Designing a Binder for a Pentapeptide Repeat-Containing Protein

The target is a pentapeptide repeat-containing protein from Actinomycetes; the sequence shown may be one domain of it.

Target sequence: MSQTLFGGTSWKERPDTSADMFGTFAVVRQLHEMLWYLVEAAELTTMSDLAEQVNELRSEILRTLDDDASSILAADVASIRADARSTLIEVSEEARGGYAAAAAAAAASAGVSELHPAADLVGRDLRSVRLCGADLRGAYLIAADLRRGDLAGVDLLGADLRDARLDGADLSRALFLTQLQVDAAQGDGATVLPPALRRPRHWLG

Starting binder, a minibinder of 82 residues: MEEEKEERLEELAEEMAEVLAEFFEEKRALRRILREIRKSNGSSGFSSEDYEELREIWDKIQELEEEFEELMEEFLEELESQ

Every structure here is computed, and the effect of each sequence change is inferred from how a structure prediction model scores the interface, not from any measurement.

1. The first design carries two swaps in the binder's first helix, Ala17→Gly and Leu30→Val. Model output for the pair: impaired binding to the target, so the starting design stays the best. In that design, Ala17 rests against the target's Arg14 and Leu30 against its Leu35. With the swaps, the model no longer places the binder reliably, so no replacement contacts can be read. Both swaps trim nonpolar side chains, which may weaken the helix's hold, but the pair cannot be separated.

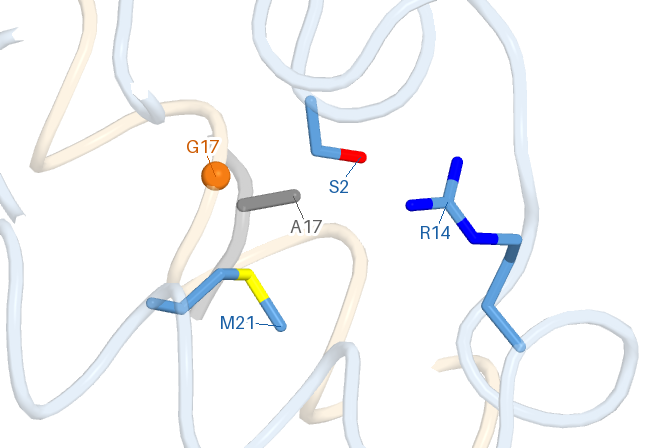
Close-up of Ala17→Gly, with the old side chain in gray, the new one in orange and the target's Ser2, Arg14 and Met21 in blue. In every panel, a dashed line is a polar contact in that particular model; only those that persist from model to model count as bonds in the text.

2. The second design combines Glu10→Lys in helix 1 with Glu65→Arg in helix 2. Versus the best design so far, this variant is probably the weaker binder, and it is set aside. Glu10 lies against the target's Leu5 and Trp11, and Glu65 against its Phe25 and Arg29. Once both are reversed in charge, the predicted placement becomes unreliable. A likely contributor is Arg65, which would bring a positive charge close to the target's Arg29, where like charges repel.

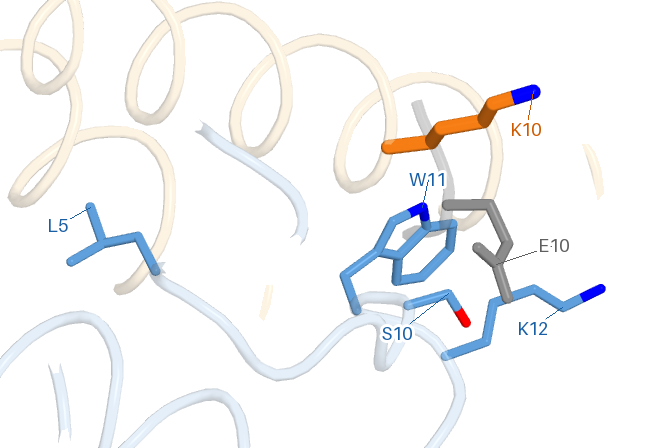
Close-up of Glu10→Lys, with the target's Leu5, Ser10, Trp11 and Lys12.

3. The third design pairs Ala13→Met in helix 1 with Gly45→Gln in the loop between the helices. If the binder takes on both swaps, its engagement with the target will likely be greatly enhanced, and this becomes the best design so far. Ala13 touches only the target's Trp11; Met13 also reaches Thr17, Ser18 and Met21. Gly45 is only marginally near the target's Glu43, and Gln45 makes no lasting contact. The longer nonpolar side chain at 13 probably helps by covering more surface, though the two swaps were not tested apart. Nearby, Leu20 gains Phe25, Ala21 gains Ser2 and Phe24 gains Leu5.

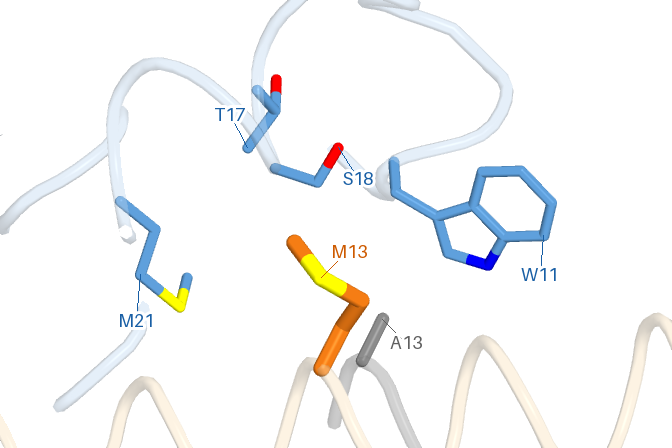
Close-up of Ala13→Met, with the target's Trp11, Thr17, Ser18 and Met21.

4. Next come Arg31→Lys in helix 1 and Phe68→Ile in helix 2. Model output for the two together: impaired binding to the target, so neither is kept. Lys31 preserves what Arg31 does, lying against the target's Leu62 and forming a salt bridge with its Asp66. The visible loss is at 68, where Phe touches the target's Met21, Phe22 and Phe25 but Ile touches only Phe25. The smaller side chain, lacking an aromatic ring, probably fills this greasy patch less well.

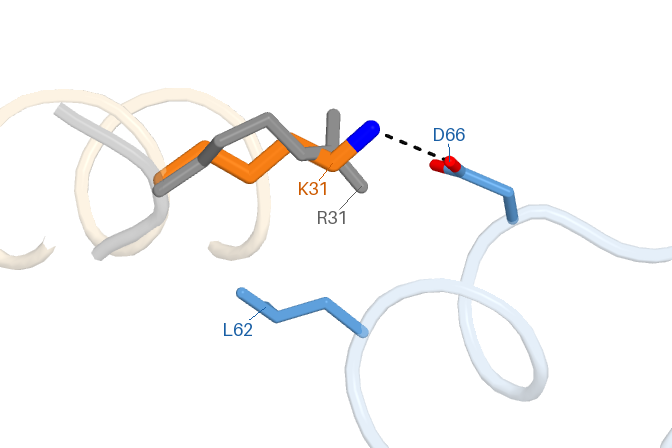
Close-up of Arg31→Lys, with the target's Leu62 and Asp66.

5. This design has two helix 2 swaps, Arg55→Gln and Gln62→Asn. Versus the best design so far, the variant is probably the weaker binder, and the earlier sequence is retained. Arg55's side chain hydrogen-bonds to the backbone of the target's Pro195 and lies along Arg198, despite their like charges. Gln55 instead bonds to Gln179 and to the backbone of Leu197, while touching Leu197 and Arg198. Asn62 keeps Gln62's contact with Leu180. On paper little is lost, so the contacts don't explain the result.

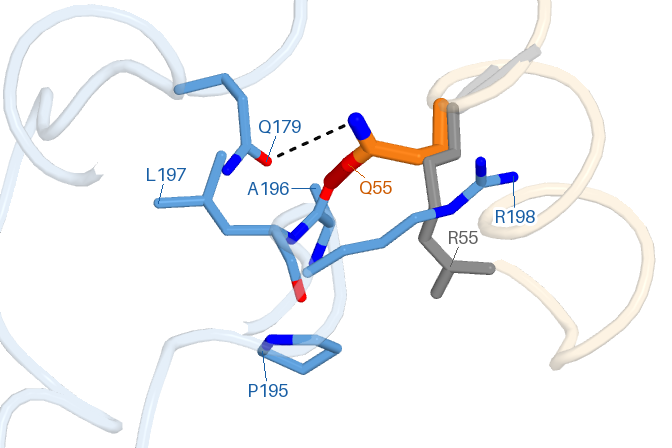
Close-up of Arg55→Gln, with the target's Gln179, Pro195, Ala196, Leu197 and Arg198.

6. Here Phe23→Gln in helix 1 joins Phe46→Ser in the loop. If the binder takes on this pair, its engagement with the target will likely be preserved, with no gain to carry forward. Phe23 covers the target's Phe25, Val28, Arg29 and His32; Gln23 keeps only His32. Phe46 rests on Val39 and Glu43, whereas Ser46 holds nothing steadily. Glu65 picks up a hydrogen bond to His32 but loses its salt bridge with Arg29. So much lost contact would suggest a weaker design, and the structure does not show what compensates.

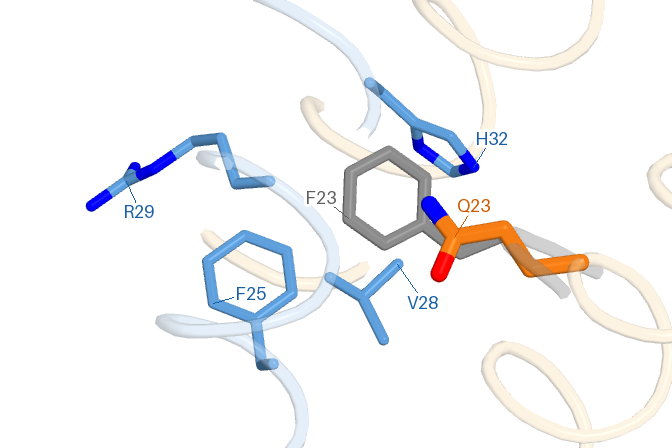
Close-up of Phe23→Gln, with the target's Phe25, Val28, Arg29 and His32.

7. Two more helix 1 swaps follow, Glu18→Met and Leu20→Lys. Model output for this design: severely impaired binding to the target, and the best design so far is unchanged. Glu18 only grazes the target's Ser2, and Met18 finds no stable partner. Leu20 sits among Leu5, Phe6, Thr24 and Phe25, while Lys20 touches just Met21. The whole binder shifts, and Met13 loses Thr17, Ser18 and Met21. A charged side chain is probably a poor substitute for Leu in such nonpolar surroundings.

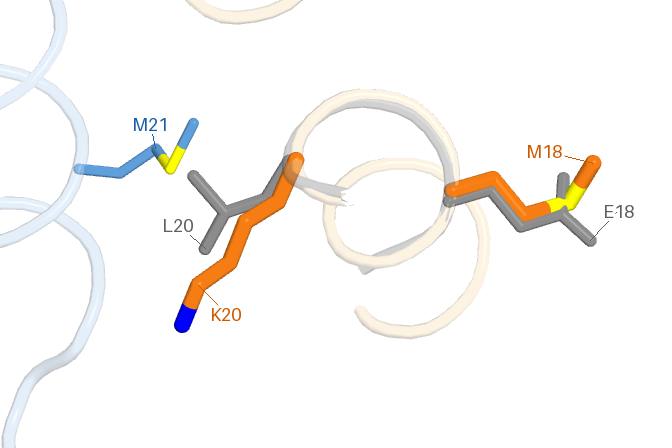
Close-up of Leu20→Lys and Glu18→Met, with the old binder laid onto the new pose and the target's Met21 shown.

8. This design changes Phe23→Tyr in helix 1 and Glu65→Lys in helix 2. Versus the best design so far, it is probably much the weaker binder, and it is not adopted. Phe23 packs among the target's Phe25, Val28, Arg29 and His32, and Glu65 touches Phe25 while forming a salt bridge with Arg29. The variant has no dependable predicted placement. Lys65 would replace an attraction to Arg29 with a repulsion, a plausible cause, although Tyr23 may also contribute.

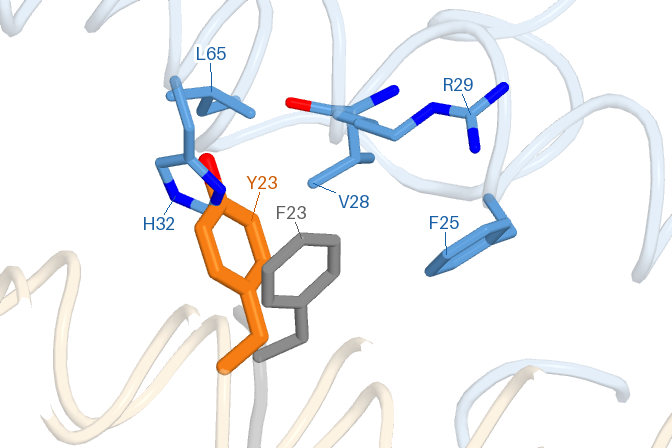
Close-up of Phe23→Tyr, with the variant laid onto the earlier design's pose and the target's Phe25, Val28, Arg29, His32 and Leu65.

9. Adjacent positions in helix 1 change together here, Leu20→Phe and Ala21→Ile. If the binder takes on both, its engagement with the target will likely be badly impaired, so Leu20 and Ala21 remain. Leu20 nestles against the target's Leu5, Phe6, Thr24 and Phe25, and Ala21 against Ser2. The model gives no trustworthy arrangement for the new pair. Both replacements stay nonpolar but are larger, so lack of room is a reasonable suspicion.

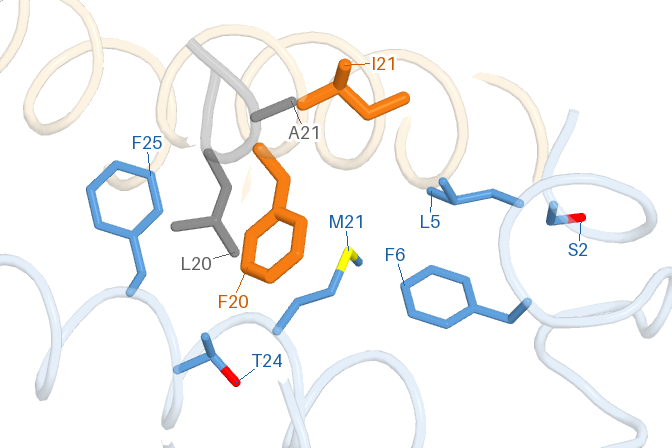
Close-up of Leu20→Phe and Ala21→Ile, with the target's Ser2, Leu5, Phe6, Met21, Thr24 and Phe25.

10. Glu14→Leu in helix 1 is combined with Phe68→Ile in helix 2. Model output for the pair: impaired binding to the target, leaving the best design so far in place. Glu14 hydrogen-bonds to the target's Gln3, a link Leu14 cannot make. Ile68 again keeps Phe25 but gives up Met21 and Phe22, and Met72's new contact with Phe25 only partly fills in. Lost polar bonding at 14 and lost nonpolar cover at 68 could both matter.

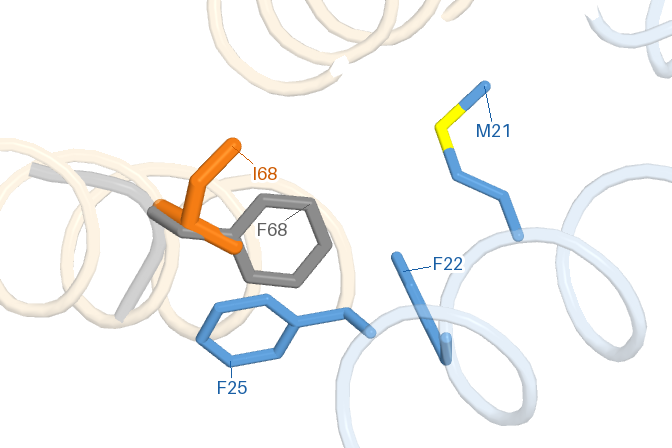
Close-up of Phe68→Ile, with the target's Met21, Phe22 and Phe25.

11. Two helix 1 side chains shrink in this design, Leu20→Val and Phe23→Ser. Versus the best design so far, the variant is probably far the weaker binder, and neither swap is retained. Of Leu20's contacts with Leu5, Phe6, Thr24 and Phe25, Val20 keeps only Phe25. Ser23 just grazes Phe25, where Phe23 also covers Val28, Arg29 and His32. Together the swaps probably strip away too much nonpolar surface.

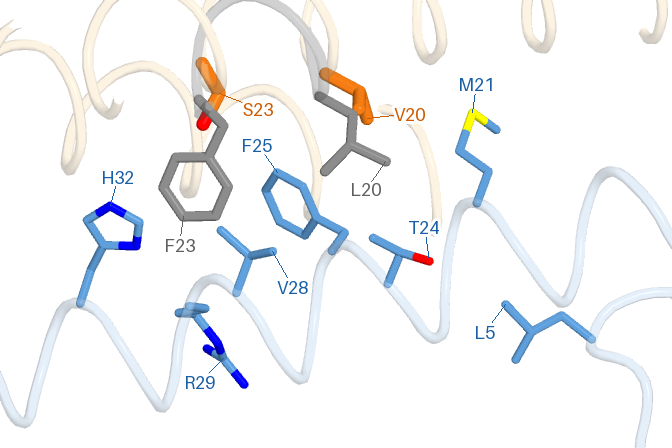
Close-up of Leu20→Val and Phe23→Ser, with the target's Leu5, Met21, Thr24, Phe25, Val28, Arg29 and His32.

12. Ala17→Gly returns, now beside Phe24→Leu, also in helix 1. If the binder takes on this pair, its engagement with the target will likely be enhanced, and both swaps are carried forward. Position 17 makes only slight contact either way. Leu24 keeps the target's Leu5, Val28 and Ile72 but lets go of Thr24 and Leu65. Leu preserves the nonpolar character of the site, yet the contacts don't reveal where the gain comes from.

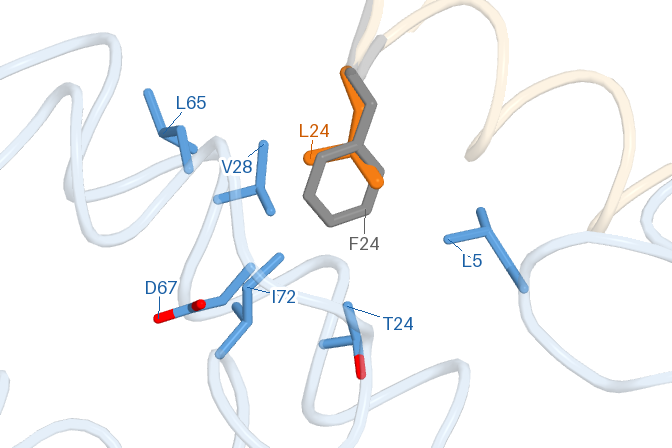
Close-up of Phe24→Leu, with the target's Leu5, Thr24, Val28, Leu65, Asp67 and Ile72.

13. This design places a proline in each helix, Leu9→Pro and Trp58→Pro. Model output: severely impaired binding to the target, so both prolines are dropped. Leu9 meets the target's Trp11, and Trp58 meets His32, Leu35 and Trp36. With the prolines, the binder has no reliable predicted position. Proline lacks the backbone hydrogen that helices use for bonding, so it probably disturbs the helices as well as removing these contacts.

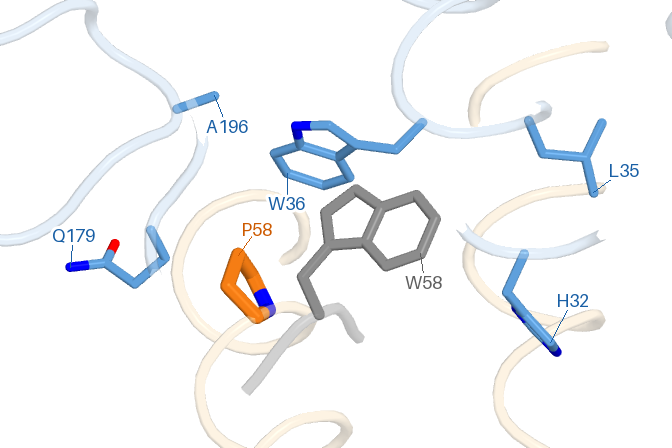
Close-up of Trp58→Pro, with the target's His32, Leu35, Trp36, Gln179 and Ala196.

14. Two leucines in helix 1 become tyrosines, Leu9→Tyr and Leu20→Tyr. Versus the best design so far, this variant is probably much the weaker binder, and the leucines stay. Leu9 touches the target's Trp11; Leu20 touches Leu5, Thr24 and Phe25. The model cannot settle on a placement for the tyrosine version. Tyrosine is bulkier than leucine and carries a polar hydroxyl, either of which may suit this nonpolar contact badly.

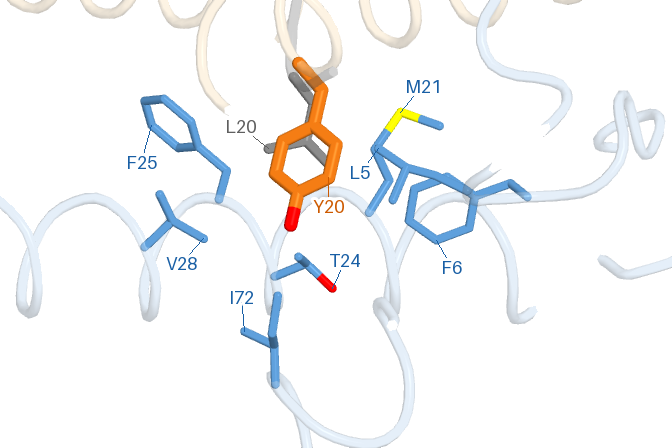
Close-up of Leu20→Tyr, with the variant laid onto the earlier design's pose and the target's Leu5, Phe6, Met21, Thr24, Phe25, Val28 and Ile72.

15. Helix 2 receives Tyr51→His and Trp58→Phe. If the binder takes on both, its engagement with the target will likely be enhanced, and this becomes the best design so far. His51 keeps the hydrogen bond to the target's Glu43 and the contact with Pro195, losing only Ala196. Phe58 stays on Trp36 but leaves His32 and Leu35. Both sites remain aromatic, which may explain why the swaps are tolerated; the contacts don't account for an actual gain.

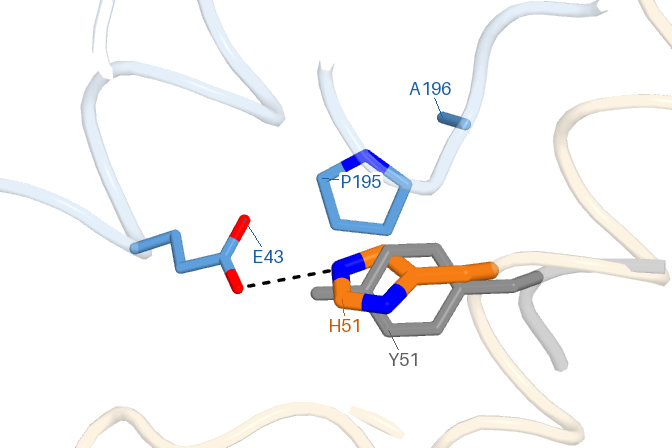
Close-up of Tyr51→His, with the target's Glu43, Pro195 and Ala196.

16. Phe23→Leu in helix 1 is joined by Ser44→Asn in the loop. Model output for the pair: improved binding to the target, so both swaps are kept. Leu23 holds on to the target's Phe25, Val28 and His32, giving up only Arg29. Asn44 lightly touches Glu43, as Ser44 does, and Thr46 as well. Leu probably suits position 23 because it is still nonpolar, but the share owed to each swap is unknown.

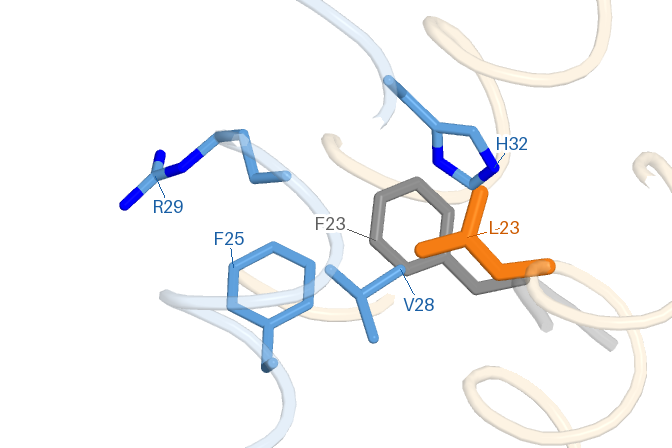
Close-up of Phe23→Leu, with the target's Phe25, Val28, Arg29 and His32.

17. The last design makes two helix 2 swaps, Glu65→Asn and Met72→Gln. Versus the best design so far, the variant is probably an equally good binder, and so it does not replace it. Asn65 still touches the target's Phe25 and Arg29, and Gln72 still touches Phe22. The one recorded loss is Leu23's contact with Val28. Keeping the direct contacts fits the unchanged prediction.

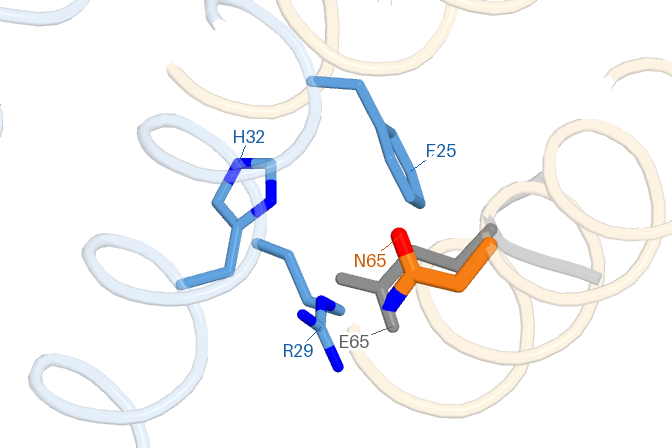
Close-up of Glu65→Asn, with the target's Phe25, Arg29 and His32.

The overall best is therefore the sixteenth design, predicted to bind far better than the starting one.

Final binder: MEEEKEERLEELMEEMGEVLAELLEEKRALRRILREIRKSNGSNQFSSEDHEELREIFDKIQELEEEFEELMEEFLEELESQ

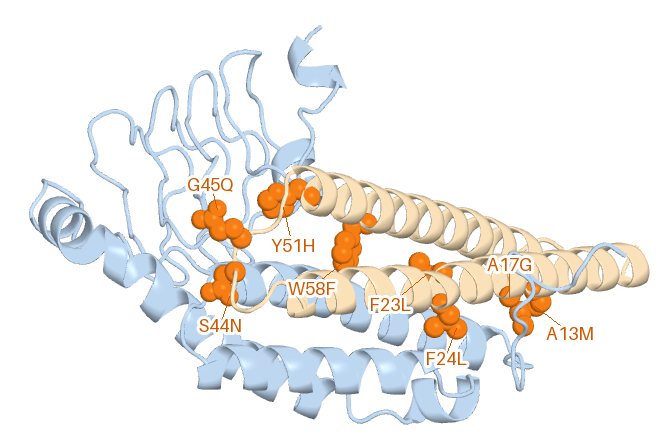
The whole final complex, with the target in pale blue, the binder in pale orange and the side chains that differ from the start as orange spheres.

What this target wants from a binder

The predictions favor two helices that cover the target's nonpolar surface around Met21, Phe22, Phe25 and Val28. In helix 1, Met13, Leu20, Leu23 and Leu24 do much of this work. Position 20 looks the most demanding: Lys, Phe, Val and Tyr each appear in a much weaker design, though always with a second swap. Position 23 is more forgiving, since Gln alongside Ser46 leaves the prediction level. In helix 2, Phe68 merits keeping, as Ile appears there in two weaker designs with different partners.

Charge matters at the edges. Lys27 and Arg31 face the target's Asp66, and Asp59 faces its Arg198. Near the target's Arg29, position 65 is best left acidic or neutral, because both designs with a positive charge there fare worse. His51 supplies a hydrogen bond to Glu43, and an aromatic side chain serves well at 58.

The predictions advise against prolines within the helices, charge or extra bulk at position 20, and shrinking several nonpolar contacts at once. Since every design changes two residues, these lessons remain provisional until each swap is tested alone.